The target is a bacterial enoyl-ACP reductase-like protein.

Target sequence: MTVSGGGAIVNVSSAAATLGSPGEYVHYAAAKGAVDTMTVGLSKEVGPAGIRVNAVAPGVIRTEFHADPERPDKLGPSTPLGRPGLPEEIAGAVAWLLSPDASYATGTVMRVAGGR

Starting minibinder sequence: GTTERTVRVGNATVTIITEDDELVVVVAIDFGEGEEELSPEDMFKIAELQYQVNRAAIDGDVERLRRALREIHKYAPKASIDVQIRHRRRRRQ

Modelled complex:
């Protein structure tokens, strides 16, 4: 039973899914790769019902739930933008994907990672 | 009408609002620094449960959604889970 009138889903994945996270978090990267793949598969299944399914893949983001608050400060400077991202910077990408301006976007995984 | 349901899972609050015939879902699962305590099997199970959240939202199956979120919390009690479901008004004629 599908929702009438269409809809939009955004999954939050990670840039690790394509970077692989060697030496530390390979299984995390793999699990997020599964999120990317399911996003593509679901988009094809429900696109005919007018439902778009996309993902955002954040890079290094400063959040309050990071057990090591120094990790964003350690990795952020290595990005081309020279800093970690902020949660609101990810929220903006999510909002765009949910908006009518993204009406032709489905099945995409948008990396928002400061260039990394 | 409008139906609102709020569920807390770990550090996240999930608010489900249904106002019209359009579905809007955001699924975010962040393991935080506790991820080193999770086995590869557990992380893959959480990815599968994220699929269940997507499917439940597509089907409008609130009970399936709630079960999937409880299972995620069981495997990753320190994970930050953000699921936003909202309906938007049609803007096109």
């Amino acid at each position: 039973m599908t929702v009438s009138g269409g809809g939009a889903i955004v999954n939050v994945s990670s840039a690790a899914a394509t970077l692989g996270s060697p030496g530390e978090y390979v299984h995390y990267a793999a699990a997020k790769g599964a999120v990317d793949t399911m996003t593509v598969g679901l988009s094809k299944e429900v696109g005919p019902a007018g439902i778009r399914v996309n993902a955002v893949a954040p890079g290094v983001i400063r959040t309050e739930f990071h057990a090591d608050p120094e990790r964003p400060d350690k990795l952020g400077p290595s990005t081309p933008l020279g800093r970690p991202g902020l949660p609101e910077e990810i929220a903006g990408a999510v909002a765009w994907l949910l908006s009518p301006d993204a009406s032709y976007a489905t099945g995409t995984v948008m990396r928002v990672a400061g260039g990394r | 009408g409008t139906t609102e349901r709020t569920v807390r899972v770990g550090n996240a609050t999930v608010t489900i609002i249904t106002e019209d015939d359009e579905l809007v879902v955001v699924v975010a699962i962040d393991f935080g620094e506790g991820e080193e305590e999770l086995s590869p099997e557990d992380m893959f199970k959480i990815a599968e449960l994220q699929y269940q959240v997507n499917r439940a939202a597509i089907d409008g199956d609130v009970e399936r959604l709630r079960r999937a979120l409880r299972e995620i919390h069981k495997y990753a009690p320190k994970a930050s889970i953000d699921v936003q479901i909202r309906h938007r008004r049609r803007r096109r004629q």

The structures and binding effects described here, however plausible, are computed predictions rather than measurements.

## Variant 1: V53I/R92S

Against the target, the V53I/R92S variant is predicted to perform on par with the parent sequence, meaning the best design so far (here, the starting binder). Neither binder position, 53 in helix 2 or 92 in a loop, makes lasting target contact before or after. Only improvements are carried forward, so both replacements are dropped.

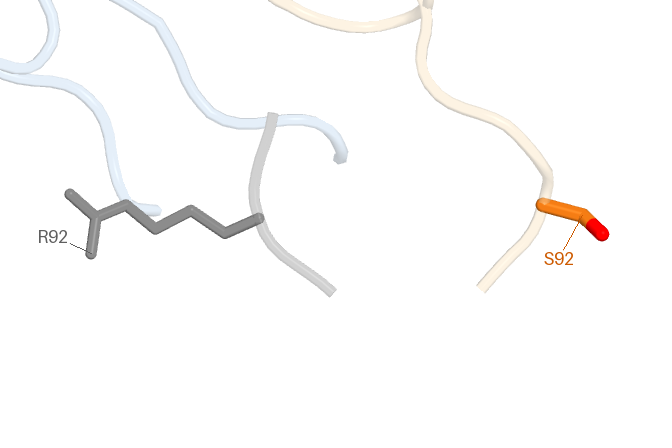
R92S, with the old binder overlaid on the new pose and no target residue in range (close-ups show old side chains gray, new ones orange and target residues blue). Each close-up shows one of several predicted models, with close polar atoms joined by dashes; the text follows the consensus of the predictions, so the two can differ.

## Variant 2: A28N/E33K

With A28N/E33K, the binder is predicted to bind just as tightly. In strand 3, N28 rests against target V12 as alanine does. In helix 1, K33 gives up the glutamate's packing against target H66 and A67, which suggests that this contact is dispensable.

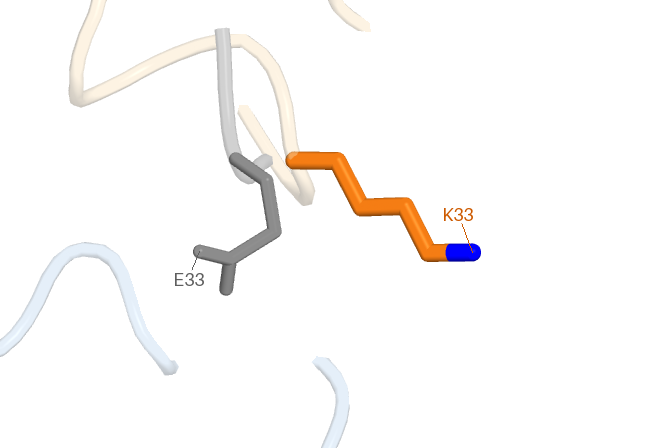
E33K, with the old binder overlaid on the new pose and no target residue near enough to draw.

## Variant 3: M43N/N54F

The M43N/N54F variant is expected to leave this binder less able to bind the target. In helix 2, N43 keeps target H27 but loses target Y28, while F54 trades a hydrogen bond to target N11 for packing against N11 and M38, retaining L42. Strand 3 also loses contacts with target V12 and V94. Covering a polar amide with a ring that cannot replace its hydrogen bond may be costly, though either replacement could be responsible.

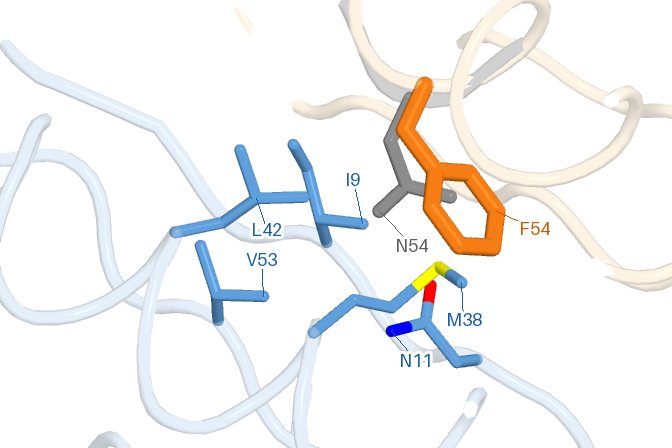
N54F among target I9, N11, M38, L42 and V53.

## Variant 4: V27F/E33Y

The V27F/E33Y variant is computed to match the parent sequence. Binder V27 forms backbone hydrogen bonds with target V10 and V12, whereas the bulkier F27 only grazes that strand. Y33 retains target H66 but not A67. New contacts elsewhere, including a backbone hydrogen bond from binder L38 to target H27, may compensate.

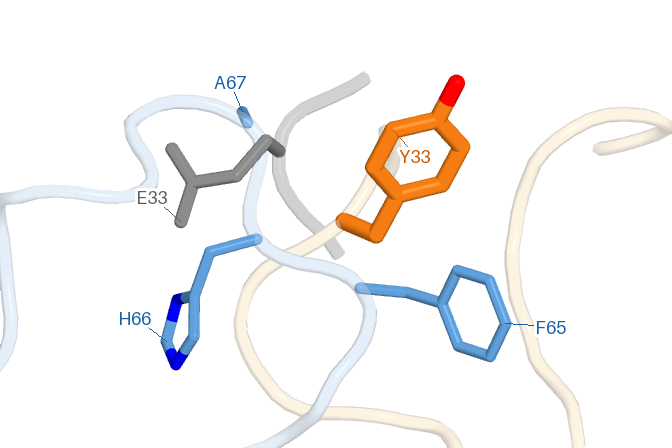
E33Y near target F65, H66 and A67, with the old binder overlaid on the new pose.

## Variant 5: L38Y/P40S

With L38Y/P40S, the modelled binder holds the target just as tightly. Loop residue Y38 hydrogen-bonds through its backbone to target H27, and S40 in helix 2 lies against that histidine as proline does. Binder Q50 also gains a hydrogen bond to target N11. Extra hydrogen bonds evidently do not guarantee an improvement.

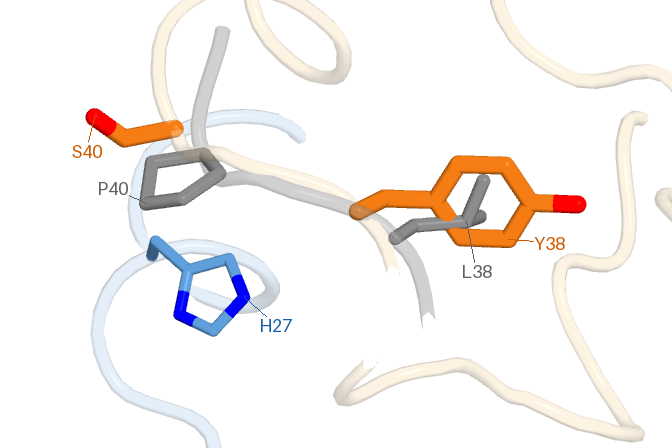
L38Y and P40S beside target H27.

## Variant 6: E33S/R91L

The E33S/R91L variant is expected to leave the binder just as able to bind. The short S33 loses target H66 and A67, again suggesting that little depends on them. Binder loop position 91 has no lasting target contact as arginine or leucine.

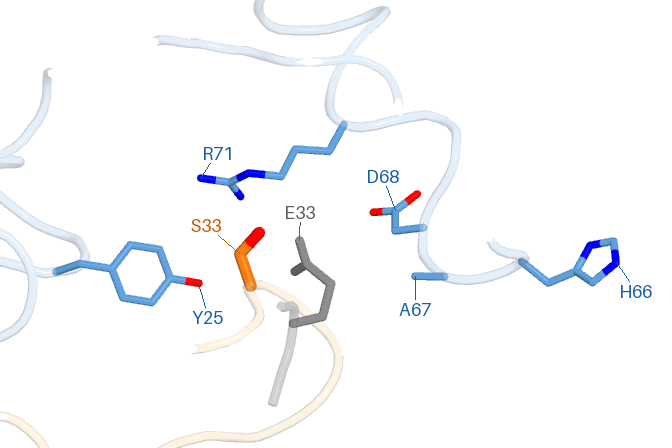
E33S with target Y25, H66, A67, D68 and R71.

## Variant 7: L23I/I58V

Against the target, L23I/I58V is predicted to perform about as well as the parent sequence. In strand 3, I23 loses the leucine's backbone hydrogen bonds to target G6 and A8. In helix 2, V58 keeps target V46 and exchanges target I9 for I51, so this hydrophobic patch seems to accept a slightly smaller branched side chain.

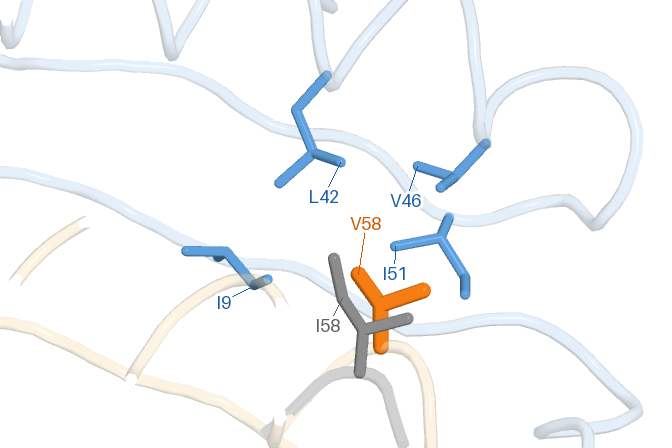
I58V among target I9, L42, V46 and I51.

## Variant 8: L23M/R55K

With L23M/R55K, predicted binding is about as tight as before. M23 still meets target V3 but loses its backbone pairing, and K55 in helix 2, though positive, does not keep the arginine's salt bridge to target E45. The binder shifts, and new contacts, including a salt bridge between binder E35 and target K32, may offset these losses.

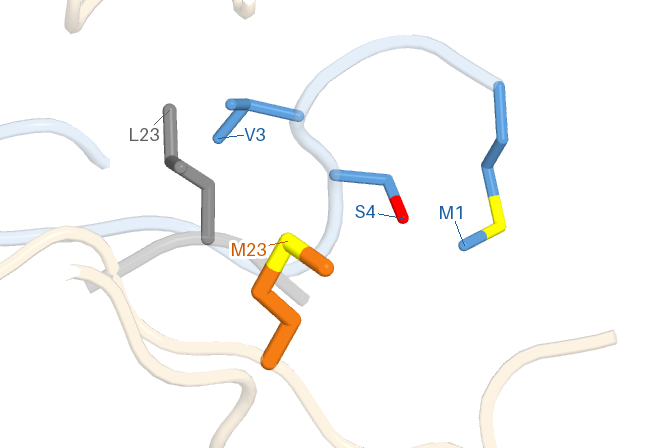
L23M near target M1, V3 and S4, with the old binder overlaid on the new pose.

## Variant 9: E22M/P40T

The E22M/P40T variant leaves the binder's predicted ability to bind essentially unchanged. In strand 3, M22 touches target G7 but no longer G6; these glycines offer no side chain for methionine to engage. T40 takes over the proline's contact with target H27.

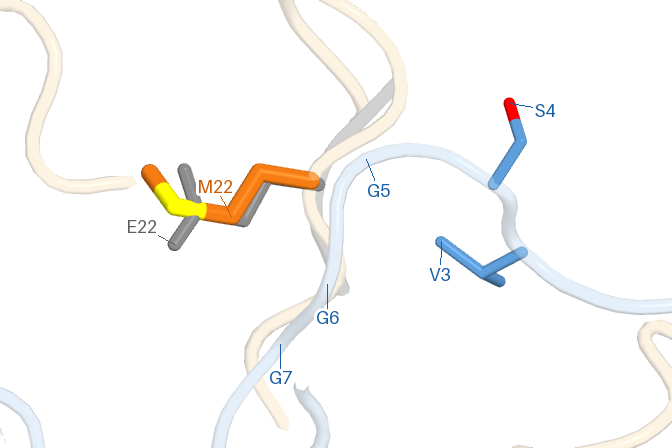
E22M beside target V3, S4, G5, G6 and G7.

## Variant 10: E22M/L23I

The E22M/L23I variant is computed to perform on par with the parent sequence. The binder settles into a different pose in which neither replaced residue steadily touches the target, while binder M43 gains target A31. This end of strand 3 seems able to let go at little cost.

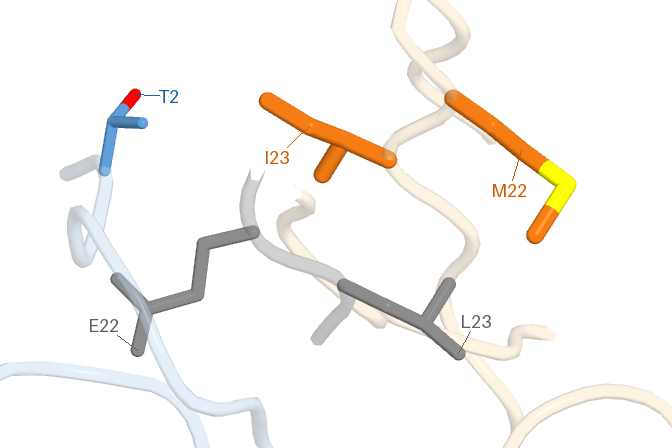
E22M and L23I near target T2, with the old binder overlaid on the new pose.

## Variant 11: A28T/R55Y

With A28T/R55Y, the binder is predicted to bind less tightly. T28 only brushes target V12, and Y55 replaces the salt bridge to target E45 with a hydrogen bond while leaning on target L42. As in variant 3, binder V26 loses target V94 and binder V27 loses its backbone bond to target V12. A disturbed strand 3 may contribute, although variant 4 loses that same bond without penalty.

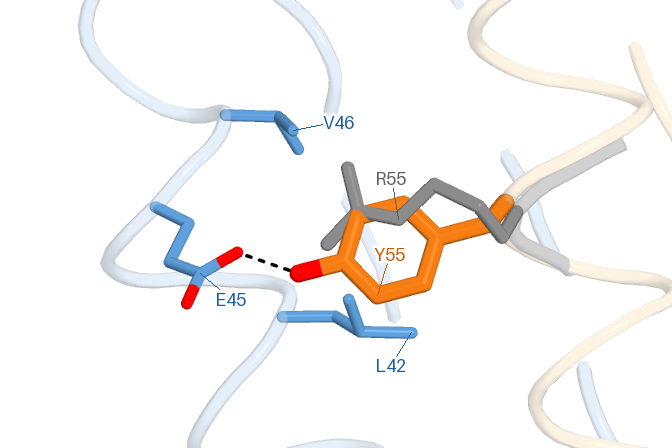
R55Y beside target L42, E45 and V46.

## Variant 12: D59Y/R88F

The D59Y/R88F variant is expected to leave the binder equally able to bind. Y59 in helix 2 turns a glancing contact into packing against target M1 and T2, while F88 in strand 4 loses a faint contact with target L98 and P100. Chain ends are often mobile, so covering the target's first residues may add little.

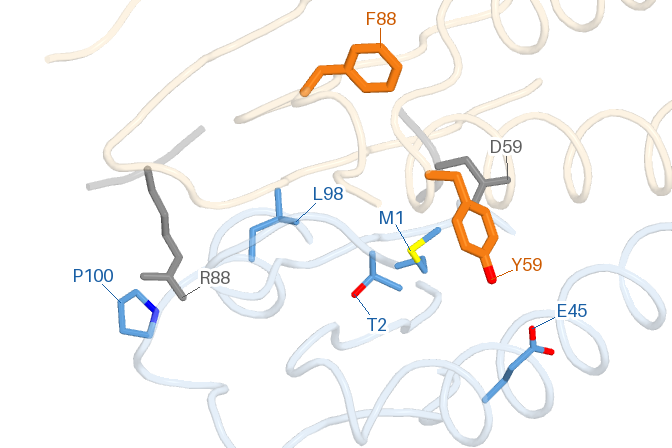
D59Y and R88F with target M1, T2, E45, L98 and P100.

## Variant 13: E36P/Y51E

Against the target, E36P/Y51E is predicted to be level with the parent sequence. P36 in helix 1 gives up both packing and a hydrogen bond with target Y25. In helix 2, E51 meets target M38 instead of L42, which binder I58 now touches. The contacts do not clearly explain why such different side chains are tolerated.

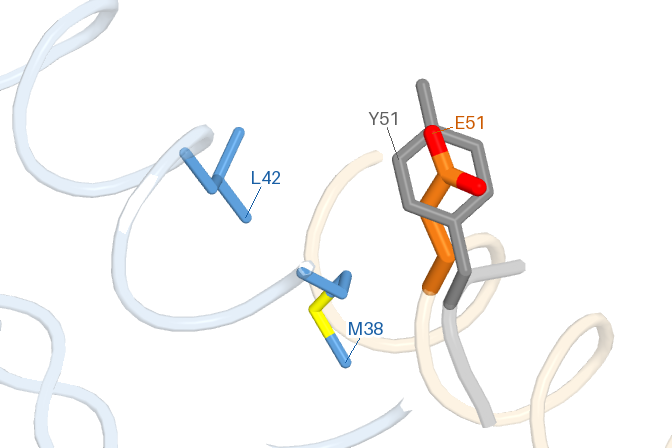
Y51E beside target M38 and L42.

## Variant 14: V7I/P40V

With V7I/P40V, the modelled binder binds just as tightly. Binder position 7, in strand 1, stays out of the interface, and V40 rests on target H27. Proline, serine, threonine and valine all make this contact, so it appears undemanding among small side chains.

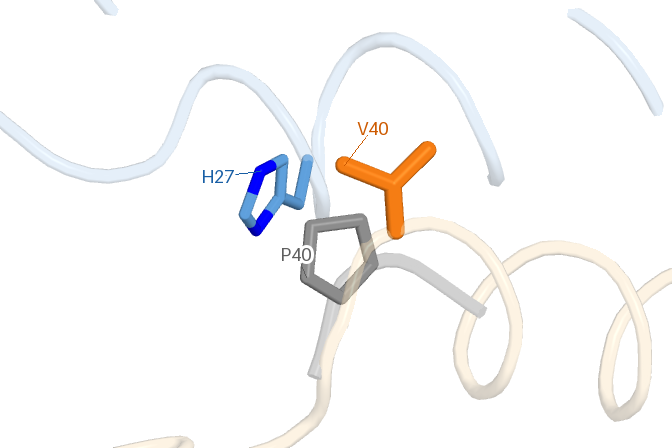
P40V against target H27.

## Variant 15: E22Q/F44M

The E22Q/F44M variant is predicted to leave the binder no more or less able to bind. Unlike charged glutamate, Q22 has a side chain that donates hydrogen bonds, and it bonds to the backbone of target G5. M44 in helix 2 keeps target A31 but loses A30. These effects may be small, or may cancel.

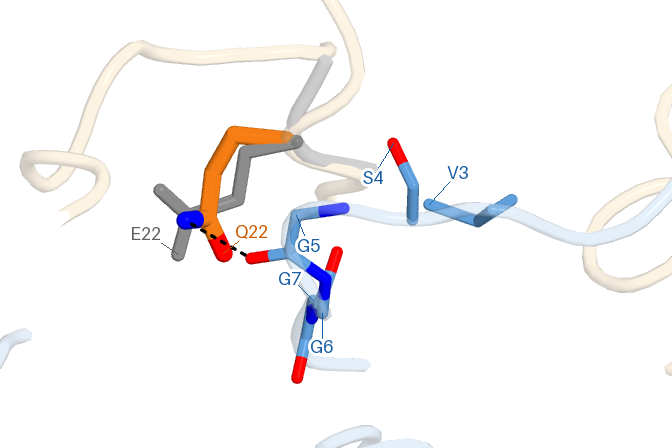
E22Q beside target V3, S4, G5, G6 and G7.

## Variant 16: E35I/Q50N

Against the target, the E35I/Q50N variant is predicted to perform better than the parent sequence, and takes its place. In helix 1, E35 hardly reaches the target, whereas I35 lies against target Y25 and Y28, whose rings suit a nonpolar neighbor. In helix 2, the shorter N50 keeps target V35 and M38 and adds a hydrogen bond to target N11. Variant 5 gains a similar bond without benefit, which hints at a role for the isoleucine, but neither replacement is tested alone.

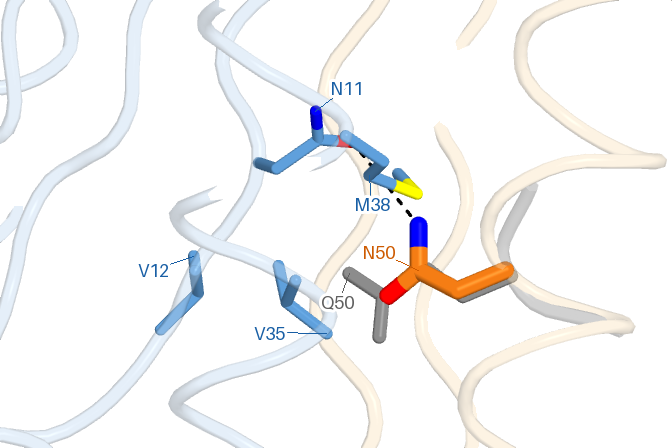
Q50N among target N11, V12, V35 and M38.

## Variant 17: T15N/A28D

With T15N/A28D, the binder is predicted to bind more tightly, and both replacements join the parent sequence. Binder position 15, in strand 2, makes no lasting target contact either way, and D28 touches target V12 as alanine does. Binder I58 gains target I51, but the contacts offer no clear explanation for the improvement.

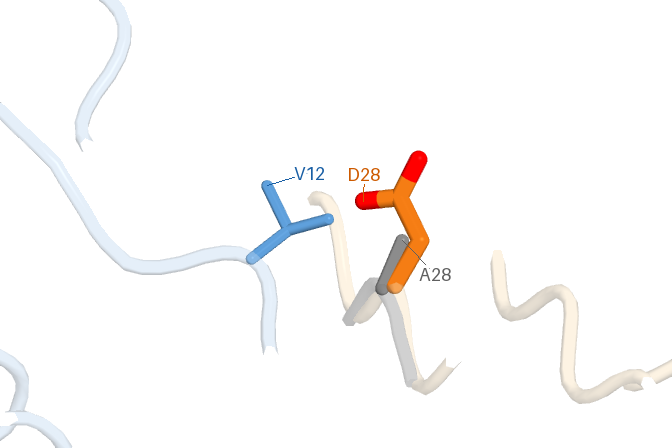
A28D beside target V12.

## Variant 18: V25F/I29W

The V25F/I29W variant is expected to leave the binder less able to bind, so the parent sequence stands. Both strand 3 positions keep their backbone hydrogen bonds, F25 still meets target I9, and W29 adds packing against target Y28, K32 and V35. However, binder I35, E36 and I58 lose packing against target Y28, Y25 and I51, respectively. The large rings may displace other useful contacts.

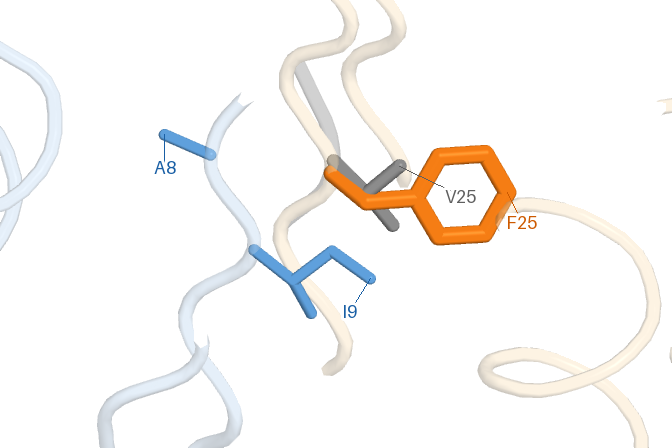
V25F beside target A8 and I9.

## Variant 19: L38T/E48Y

Against the target, L38T/E48Y is predicted to outperform the parent sequence, and both replacements are kept. Binder T38, like the leucine, only skims target H27. In helix 2, E48 has no lasting contact, whereas Y48 packs against target M38. Aromatic rings pair well with methionine, a plausible source of the gain, though T38 may also contribute.

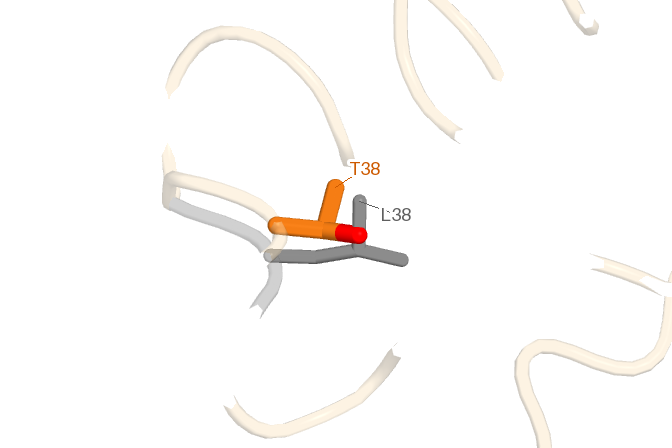
L38T, with no target residue near enough to draw.

## What this target wants from a binder

The best design overall is variant 19, which carries T15N/A28D/E35I/L38T/E48Y/Q50N. It is predicted to bind far better than the starting binder, with a confidently modelled interface.

Final sequence: GTTERTVRVGNATVNIITEDDELVVVVDIDFGEGIEETSPEDMFKIAYLNYQVNRAAIDGDVERLRRALREIHKYAPKASIDVQIRHRRRRRQ

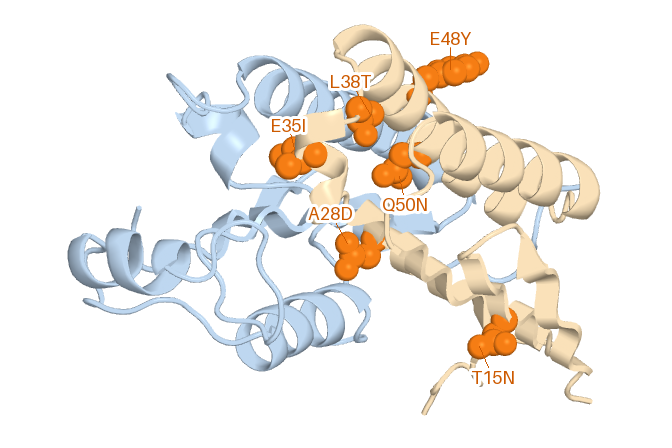
The final complex, with the target pale blue, the binder pale orange and side chains that differ from the start as orange spheres.

The predictions favor a binder that pairs strand 3 with the target's backbone, through binder L23, V25 and V27 opposite target G6, A8, V10 and V12, while binder V24 and V26 cover target L98 and V94. Beside this strand, they favor nonpolar or aromatic side chains: binder F31, I35 and M43 around target Y28, F44 on target A30 and A31, Y48 and Y51 on target M38, and I58 in the patch around target V46. Polar partners complete the interface, with binder N50 and N54 bonding to target N11 and binder R55 pairing with target E45.

The improvements come in pairs, so individual credit remains uncertain, particularly for binder N15, D28 and T38. Binder positions 22, 23, 33 and 40 tolerate several side chains without predicted gain. The combinations to avoid, according to the predictions, are large rings at both 25 and 29, asparagine at 43 with phenylalanine at 54, and threonine at 28 with tyrosine at 55. Each adds aromatic contact while losing contacts elsewhere in the interface.